The target is a DUF1697 domain-containing protein from Paludibacter.

Target sequence: MAIYLSLLRGINISGHKKIKMSDLKALYESLGFGQVTTYIQSGNVLFSAQTNETDNILSLRISKAIEDRFGFDVPVVIRTQEEMQKIVAQNPFSEEAEATPDKLVVMFLGSIPDAATLAKVQTKIDDNSRFAFIGKTLYFFYPDGYGQTKWHSNFFEKQLRTTVTARNWATTCKLAGMAADLK

Starting minibinder: METKEEKAFKMLFEAEILDPFMDVYEDVVEKHGGKPTDKVFLEALEELKDENDAFAKVLKAFKKQ

Folding the sequences together gives this model.
């Protein structure tokens, strides 16, 4: 029995891809997952499961179930409770996170991008924004604030050719704490 | 000097609605050629104002500055 976090990409935006969190919870329960807990309307779903599926296969199965039930394609990224603890602990912007947590965003990637692609992305960032990459996690610090940036999930999806879904630092810490509490 | 966008962004963060806003904002920015302006920020808030009273409050504060 393991604890998982699934992070949905791009639901409840501008009147499109509308999913009620209660309906999403019921869907996860219908898949046989236990301890299903949602957090905010962005599609953060914690659950318990006993499965031999890889994270990629699990994410595709959940995405398929969402499409079958709600009628639209929603990419899903999976992390374990243990991975979420490491993501919080390994934050290379820990001082910035303490001082200005509103300026730190965590981007959860569907796959590990290659080093040459990451180097090219770095050359395109032409402002004071900084990022650090660890495994499938990209930490992005916006010293001028997110409202001044053009470096969003969609930019990184195009550059990295994988699903990218973003959560602010406070959300990331909350989800890690909620996952630990389920365990 | 803290801008209108910075003040509004802090309100979104403190109200715990920043993540839903980020998803909408990136789409609106892209529709406008990738240029994050006050007009684009306002458009994103306008798209969300009826989904949560907190967005409407941020929108009012943004317009008053």
């Amino acid at each position: 029995m393991a604890i998982y976090l699934s992070l949905l990409r791009g639901i409840n935006i501008s009147g499109h891809k509308k999913i009620k969190m209660s309906d999403l919870k019921a869907l996860y329960e219908s898949l046989g997952f236990g301890q299903v807990t949602t957090y905010i309307q962005s599609g953060n779903v914690l659950f318990s499961a006993q499965t031999n599926e890889t994270d990629n296969i699990l994410s595709l199965r959940i995405s398929k179930a969402i499409e079958d039930r709600f009628g639209f394609d929603v990419p899903v990224v999976i992390r374990t409770q243990e991975e979420m603890q490491k993501i919080v602990a390994q934050n290379p912007f820990s001082e910035e996170a303490e001082a200005t947590p509103d300026k730190l965003v965590v981007m959860f990637l569907g796959s590990i991008p290659d080093a040459a692609t990451l180097a090219k992305v770095q050359t395109k960032i032409d402002d004071n924004s900084r990022f650090a990459f660890i495994g499938k996690t990209l930490y992005f610090f916006y010293p001028d604030g997110y409202g001044q940036t053009k470096w969003h999930s969609n930019f990184f999806e195009k550059q990295l050719r994988t699903t990218v879904t973003a959560r602010n630092w406070a959300t990331t810490c909350k989800l890690a704490g909620m996952a630990a509490d389920l365990k | 000097m803290e801008t209108k966008e910075e003040k509004a962004f802090k309100m979104l963060f403190e109200a715990e609605i920043l993540d839903p806003f980020m998803d909408v904002y990136e789409d609106v920015v892209e529709k406008h050629g990738g240029k994050p302006t006050d007009k684009v920020f306002l458009e994103a808030l306008e798209e969300l104002k009826d989904e949560n009273d907190a967005f409407a409050k941020v929108l009012k504060a943004f317009k008053k500055q």

All structures and binding effects here are computed, not measured.

Q: The binder's Glu6, in helix 1, only grazes target Asp144. If you tried E6Q, what outcome for binding would you anticipate?

A: A predicted improvement. Gln6 hydrogen-bonds to the backbone of Asp144, and binder Thr3 gains a hydrogen bond to target Gln148. A neutral amide probably suits this acidic neighbour better. The variant becomes the template, the best design so far, on which the next replacements are made.

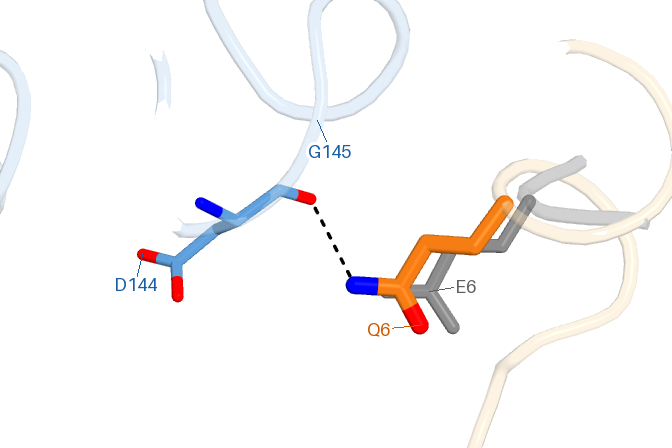
E6Q beside target Asp144 and Gly145, with the old side chain gray, the new one orange and target residues blue. Here and below, any dashes link polar atoms that lie close in one sampled model; the text counts only contacts that most of the models share.

Q: In binder helix 2, Asp19 hydrogen-bonds to target Asn168 and Thr171, Val24 rests on target Ile13, and Glu26 engages target Arg9 and His152 through Asn154. Choose one label for D19E/V24W/E26N: beneficial, detrimental, or neutral.

A: Strongly detrimental in the prediction, with no reliable binding arrangement. Two polar networks may be disturbed, but no single replacement can be blamed.

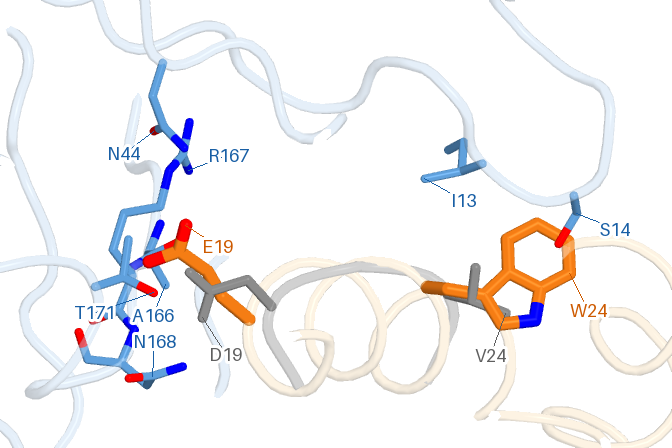
D19E and V24W overlaid on the template's pose, near target Ile13, Asn168 and Thr171.

Q: The binder's Leu18, in helix 2, lies against target Asn168. If the L18K variant were made, would it lose grip on the target?

A: Yes, its predicted grip loosens sharply, and it finds no convincing placement. Lysine likely puts a charge where nonpolar packing is preferred.

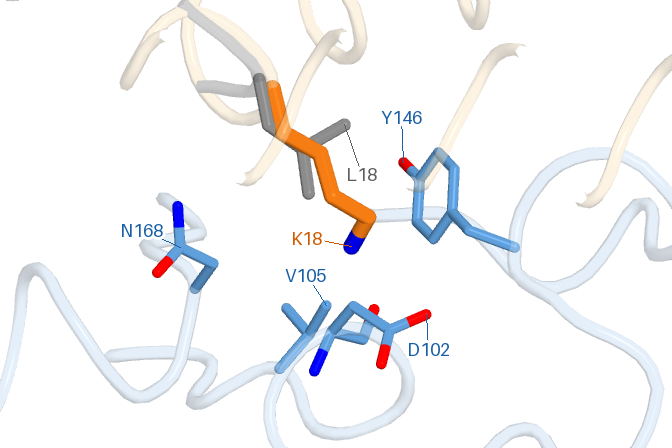
L18K overlaid on the template's pose, near target Val105, Tyr146 and Asn168.

Q: Binder Asp23, in helix 2, forms a salt bridge with target Arg9 and touches Ile13. In helix 3, Glu46 has no lasting contact and Glu47 hydrogen-bonds to target Ser14. What would you anticipate from D23E/E46N/E47M?

A: An improvement in predicted binding, making this the template. Glu23 keeps the salt bridge, Asn46 stays clear of the target, and Met47 packs against Ser14. Binder Val29 also reaches target Lys150. Glutamate's extra length may help, though the credit cannot be divided.

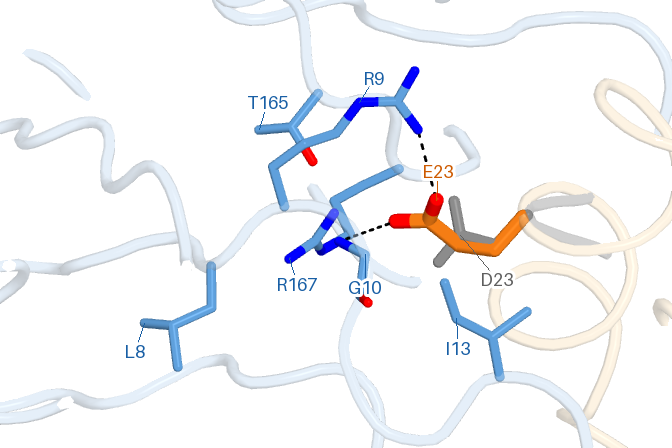
D23E among target Arg9, Ile13 and Arg167.

Q: In binder helix 1, Phe9 covers target Tyr146 and Gly147, while Lys10 brushes target Asp102. In helix 2, Glu30 pairs with target Asn154 and Lys158. Is F9L/K10Y/E30D beneficial, detrimental, or neutral?

A: Highly detrimental, as modelled. No dependable complex emerges, so there are no contacts to show which replacement is responsible.

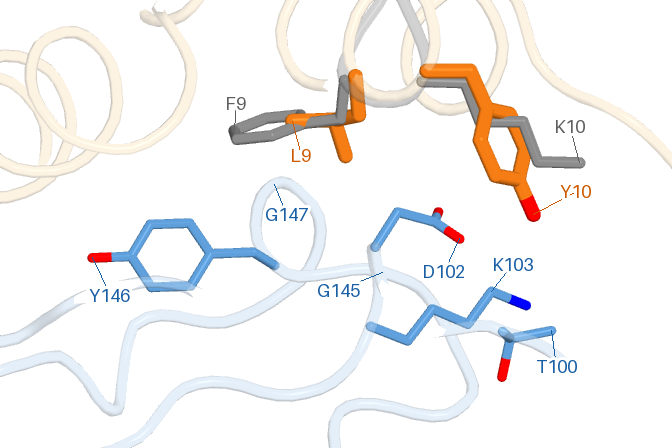
F9L and K10Y overlaid on the template's pose, near target Asp102, Tyr146 and Gly147.

Q: Binder Gln6 touches target Asp144 and hydrogen-bonds to its backbone. Would Q6K cost the binder its grip?

A: Yes, the predicted grip weakens greatly, leaving the binder's position uncertain. An opposite charge beside Asp144 is not enough; the amide's hydrogen-bonding geometry may matter more.

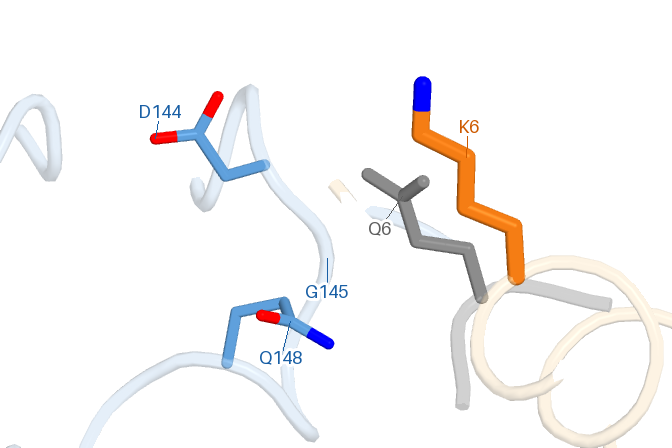
Q6K overlaid on the template's pose, near target Asp144, Gly145 and Gln148.

Q: The binder's loop residue Thr3 hydrogen-bonds to target Gln148, Phe9 sits on target Tyr146 and Gly147, and Glu26 links target Arg9, Ser153 and Asn154. What would you expect of T3H/F9T/E26W?

A: A steep decline in predicted binding. His3 makes no stable contact, and Thr9 keeps only Tyr146. Trp26 packs against target Thr149, His152, Ser153 and Ala166 without glutamate's polar bonds, while binder Tyr25 loses its packing on target Tyr146 and His152. The bulky ring may crowd the site, but its effect is not isolated.

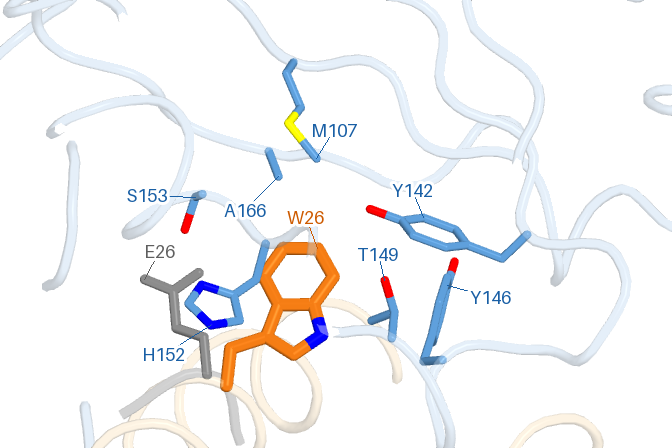
E26W among target Tyr146, Thr149, His152, Ser153 and Ala166.

Q: Binder Glu51, in helix 3, forms a salt bridge with target Lys18 and a hydrogen bond to the backbone of Gly15. Which label fits E51D: beneficial, detrimental, or neutral?

A: Neutral by prediction, and the template stands. The shorter Asp51 scarcely reaches this target loop, suggesting that those bonds contribute little.

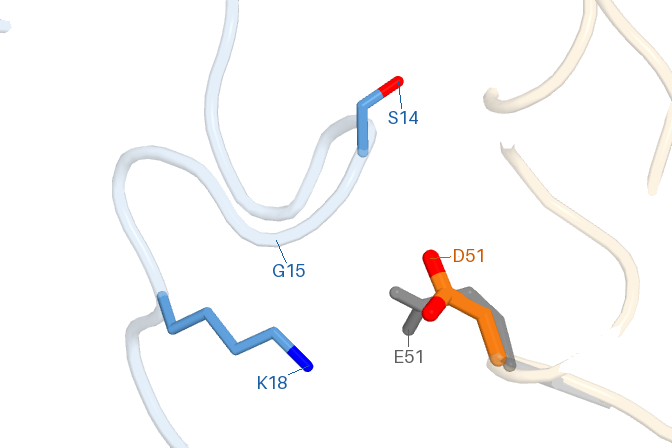
E51D beside target Ser14, Gly15 and Lys18.

Q: Binder Glu26 forms a salt bridge with target Arg9, packs against His152, and hydrogen-bonds to Ser153 and Asn154. Would an E26I variant lose grip?

A: Yes, its computed grip falls drastically, with no trustworthy docking. Isoleucine offers neither charge nor side-chain hydrogen bonds. Loss of the carboxylate could also explain the earlier variants carrying asparagine or tryptophan here.

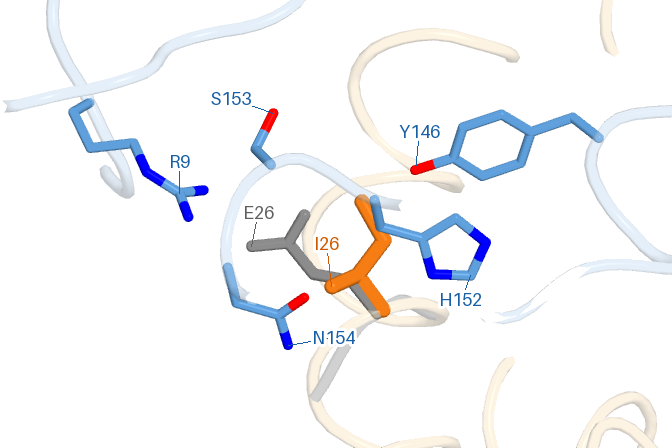
E26I overlaid on the template's pose, near target Arg9, His152, Ser153 and Asn154.

Q: Binder Glu30 hydrogen-bonds to target Asn154 and forms a salt bridge with Lys158. What outcome would you anticipate for E30Q?

A: Essentially no predicted change, so Glu30 stays. Gln30 retains the hydrogen bond but not the salt bridge, which appears dispensable.

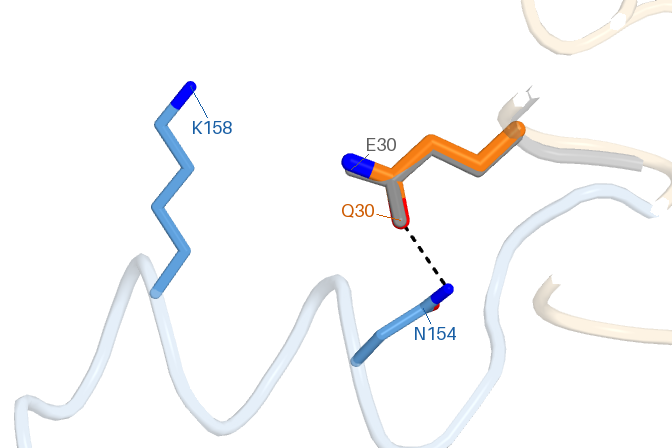
E30Q beside target Asn154 and Lys158.

Q: The ring of binder Phe9 leans on target Tyr146 and Gly147. Would you label F9M beneficial, detrimental, or neutral?

A: Beneficial in the model, and it becomes the template. Met9 keeps the Tyr146 contact, binder Met22 gains a backbone hydrogen bond to Tyr146, and binder Phe41 now meets Gly147. A slimmer, flexible side chain may let this target loop settle closer.

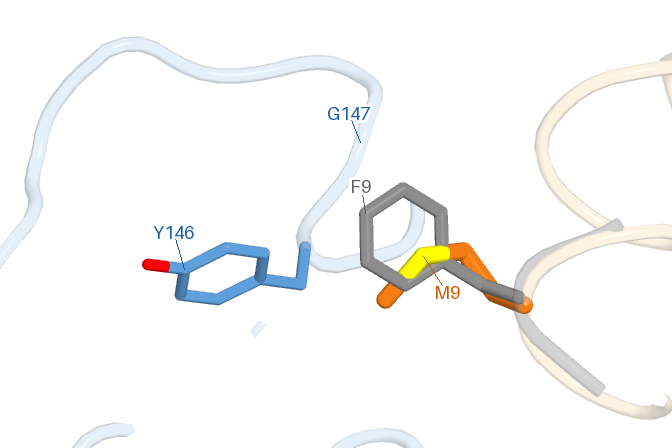
F9M beside target Tyr146 and Gly147.

Q: Binder Met9 rests against target Tyr146. If M9E were made, would the grip loosen?

A: No, the predicted grip stays about the same, and Met9 is kept. Glu9, also unbranched and flexible, touches target Gly145 and Tyr146 and hydrogen-bonds to the backbones of Tyr146 and Gly147. Meanwhile binder Thr3 and Leu18 lose contacts, perhaps cancelling the gain.

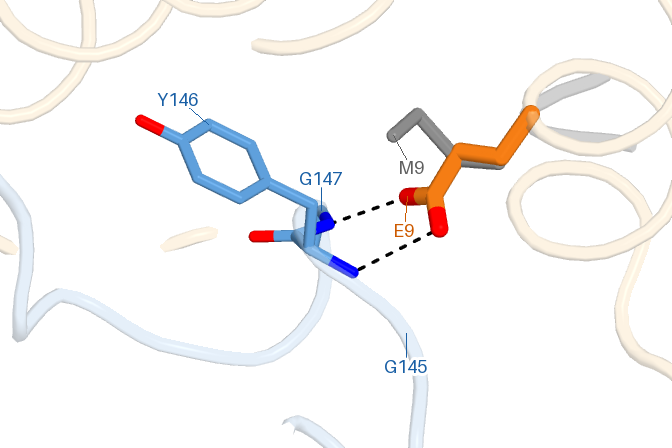
M9E beside target Gly145, Tyr146 and Gly147.

Q: Thr3, near the binder's N-terminus, hydrogen-bonds to target Gln148. What would you anticipate from T3H alone?

A: Little change in computed binding, so the template holds. His3 packs against Gln148 instead, which seems to serve equally well.

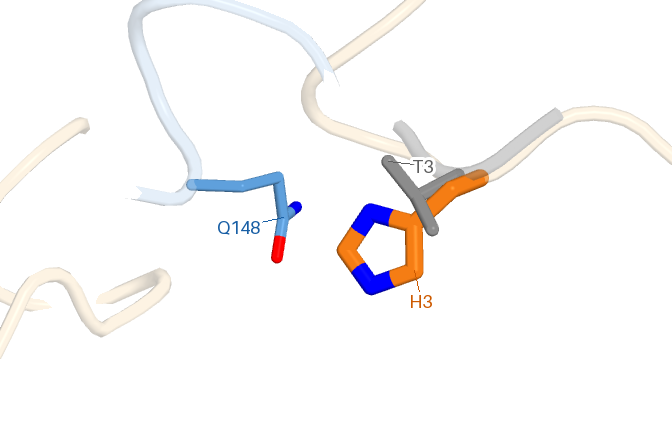
T3H beside target Gln148.

Q: Pro36, in the binder loop after helix 2, nestles against target Gln148 and Thr149. Choose a label for P36D: beneficial, detrimental, or neutral.

A: Severely detrimental by prediction, with no well-defined bound position. Proline probably stiffens the loop and supplies a nonpolar surface, neither of which aspartate provides.

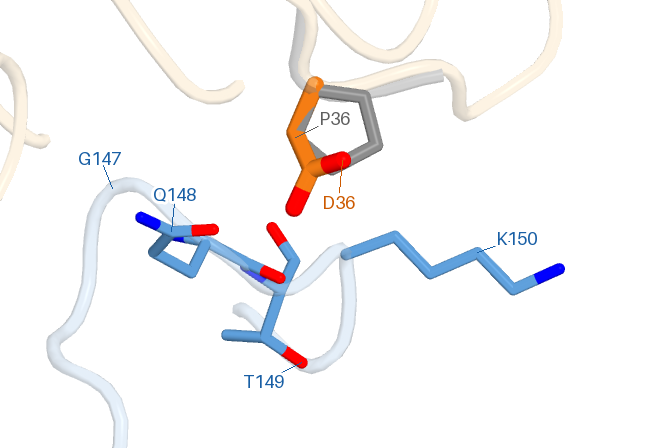
P36D overlaid on the template's pose, near target Gln148, Thr149 and Lys150.

Q: Binder Glu30 still bonds to target Asn154 and Lys158. Would the E30A variant lose grip?

A: No, its modelled grip is roughly unchanged, and the template remains. Ala30 only skims Asn154, so even the hydrogen bond seems optional.

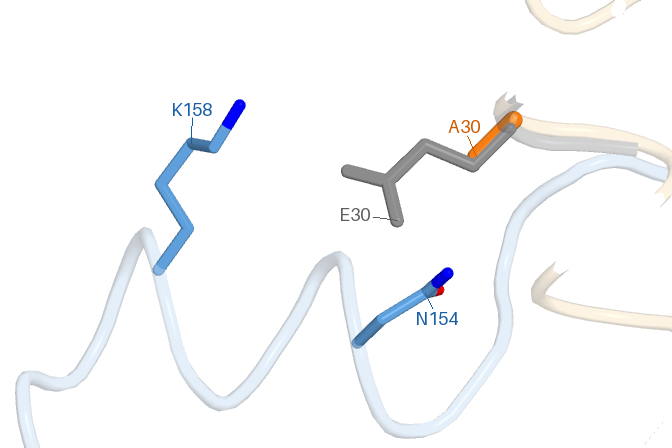
E30A beside target Asn154 and Lys158.

The best design carries E6Q/F9M/D23E/E46N/E47M. It has a confidently modelled interface and is predicted to bind far better than the starting minibinder.

Final sequence: METKEQKAMKMLFEAEILDPFMEVYEDVVEKHGGKPTDKVFLEALNMLKDENDAFAKVLKAFKKQ

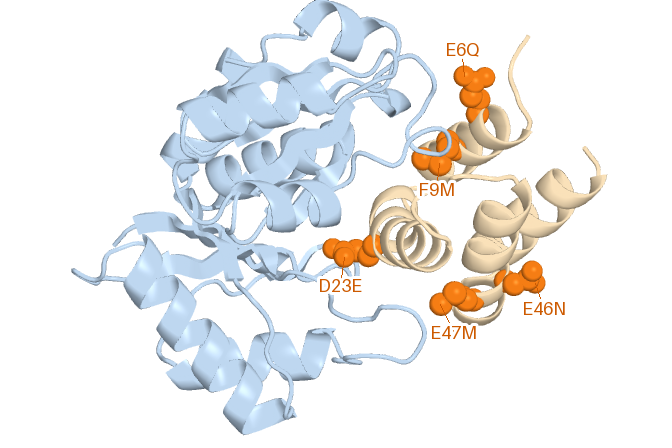
The final complex, with the target pale blue, the binder pale orange and side chains that differ from the start as orange spheres.

The predictions favor a binder whose helix 2 carries the interface, with glutamate at 26 facing target Arg9 and Ser153, an acid at 23 also meeting Arg9, and nonpolar leucine at 18. Binder Asp19 hydrogen-bonds to target Asn168 and Thr171, while binder Phe13, Met22 and Tyr25 supply broad packing, though none of these four is tested alone.

Along the target loop from Asp144 to Thr149, the predictions favor a neutral amide at binder position 6, a flexible chain such as methionine at 9, and proline at 36. Binder positions 3, 30 and 51 tolerate the single replacements tried. The choices to avoid, on these predictions, are lysine at 6 or 18, aspartate at 36, and giving up the carboxylate at 26.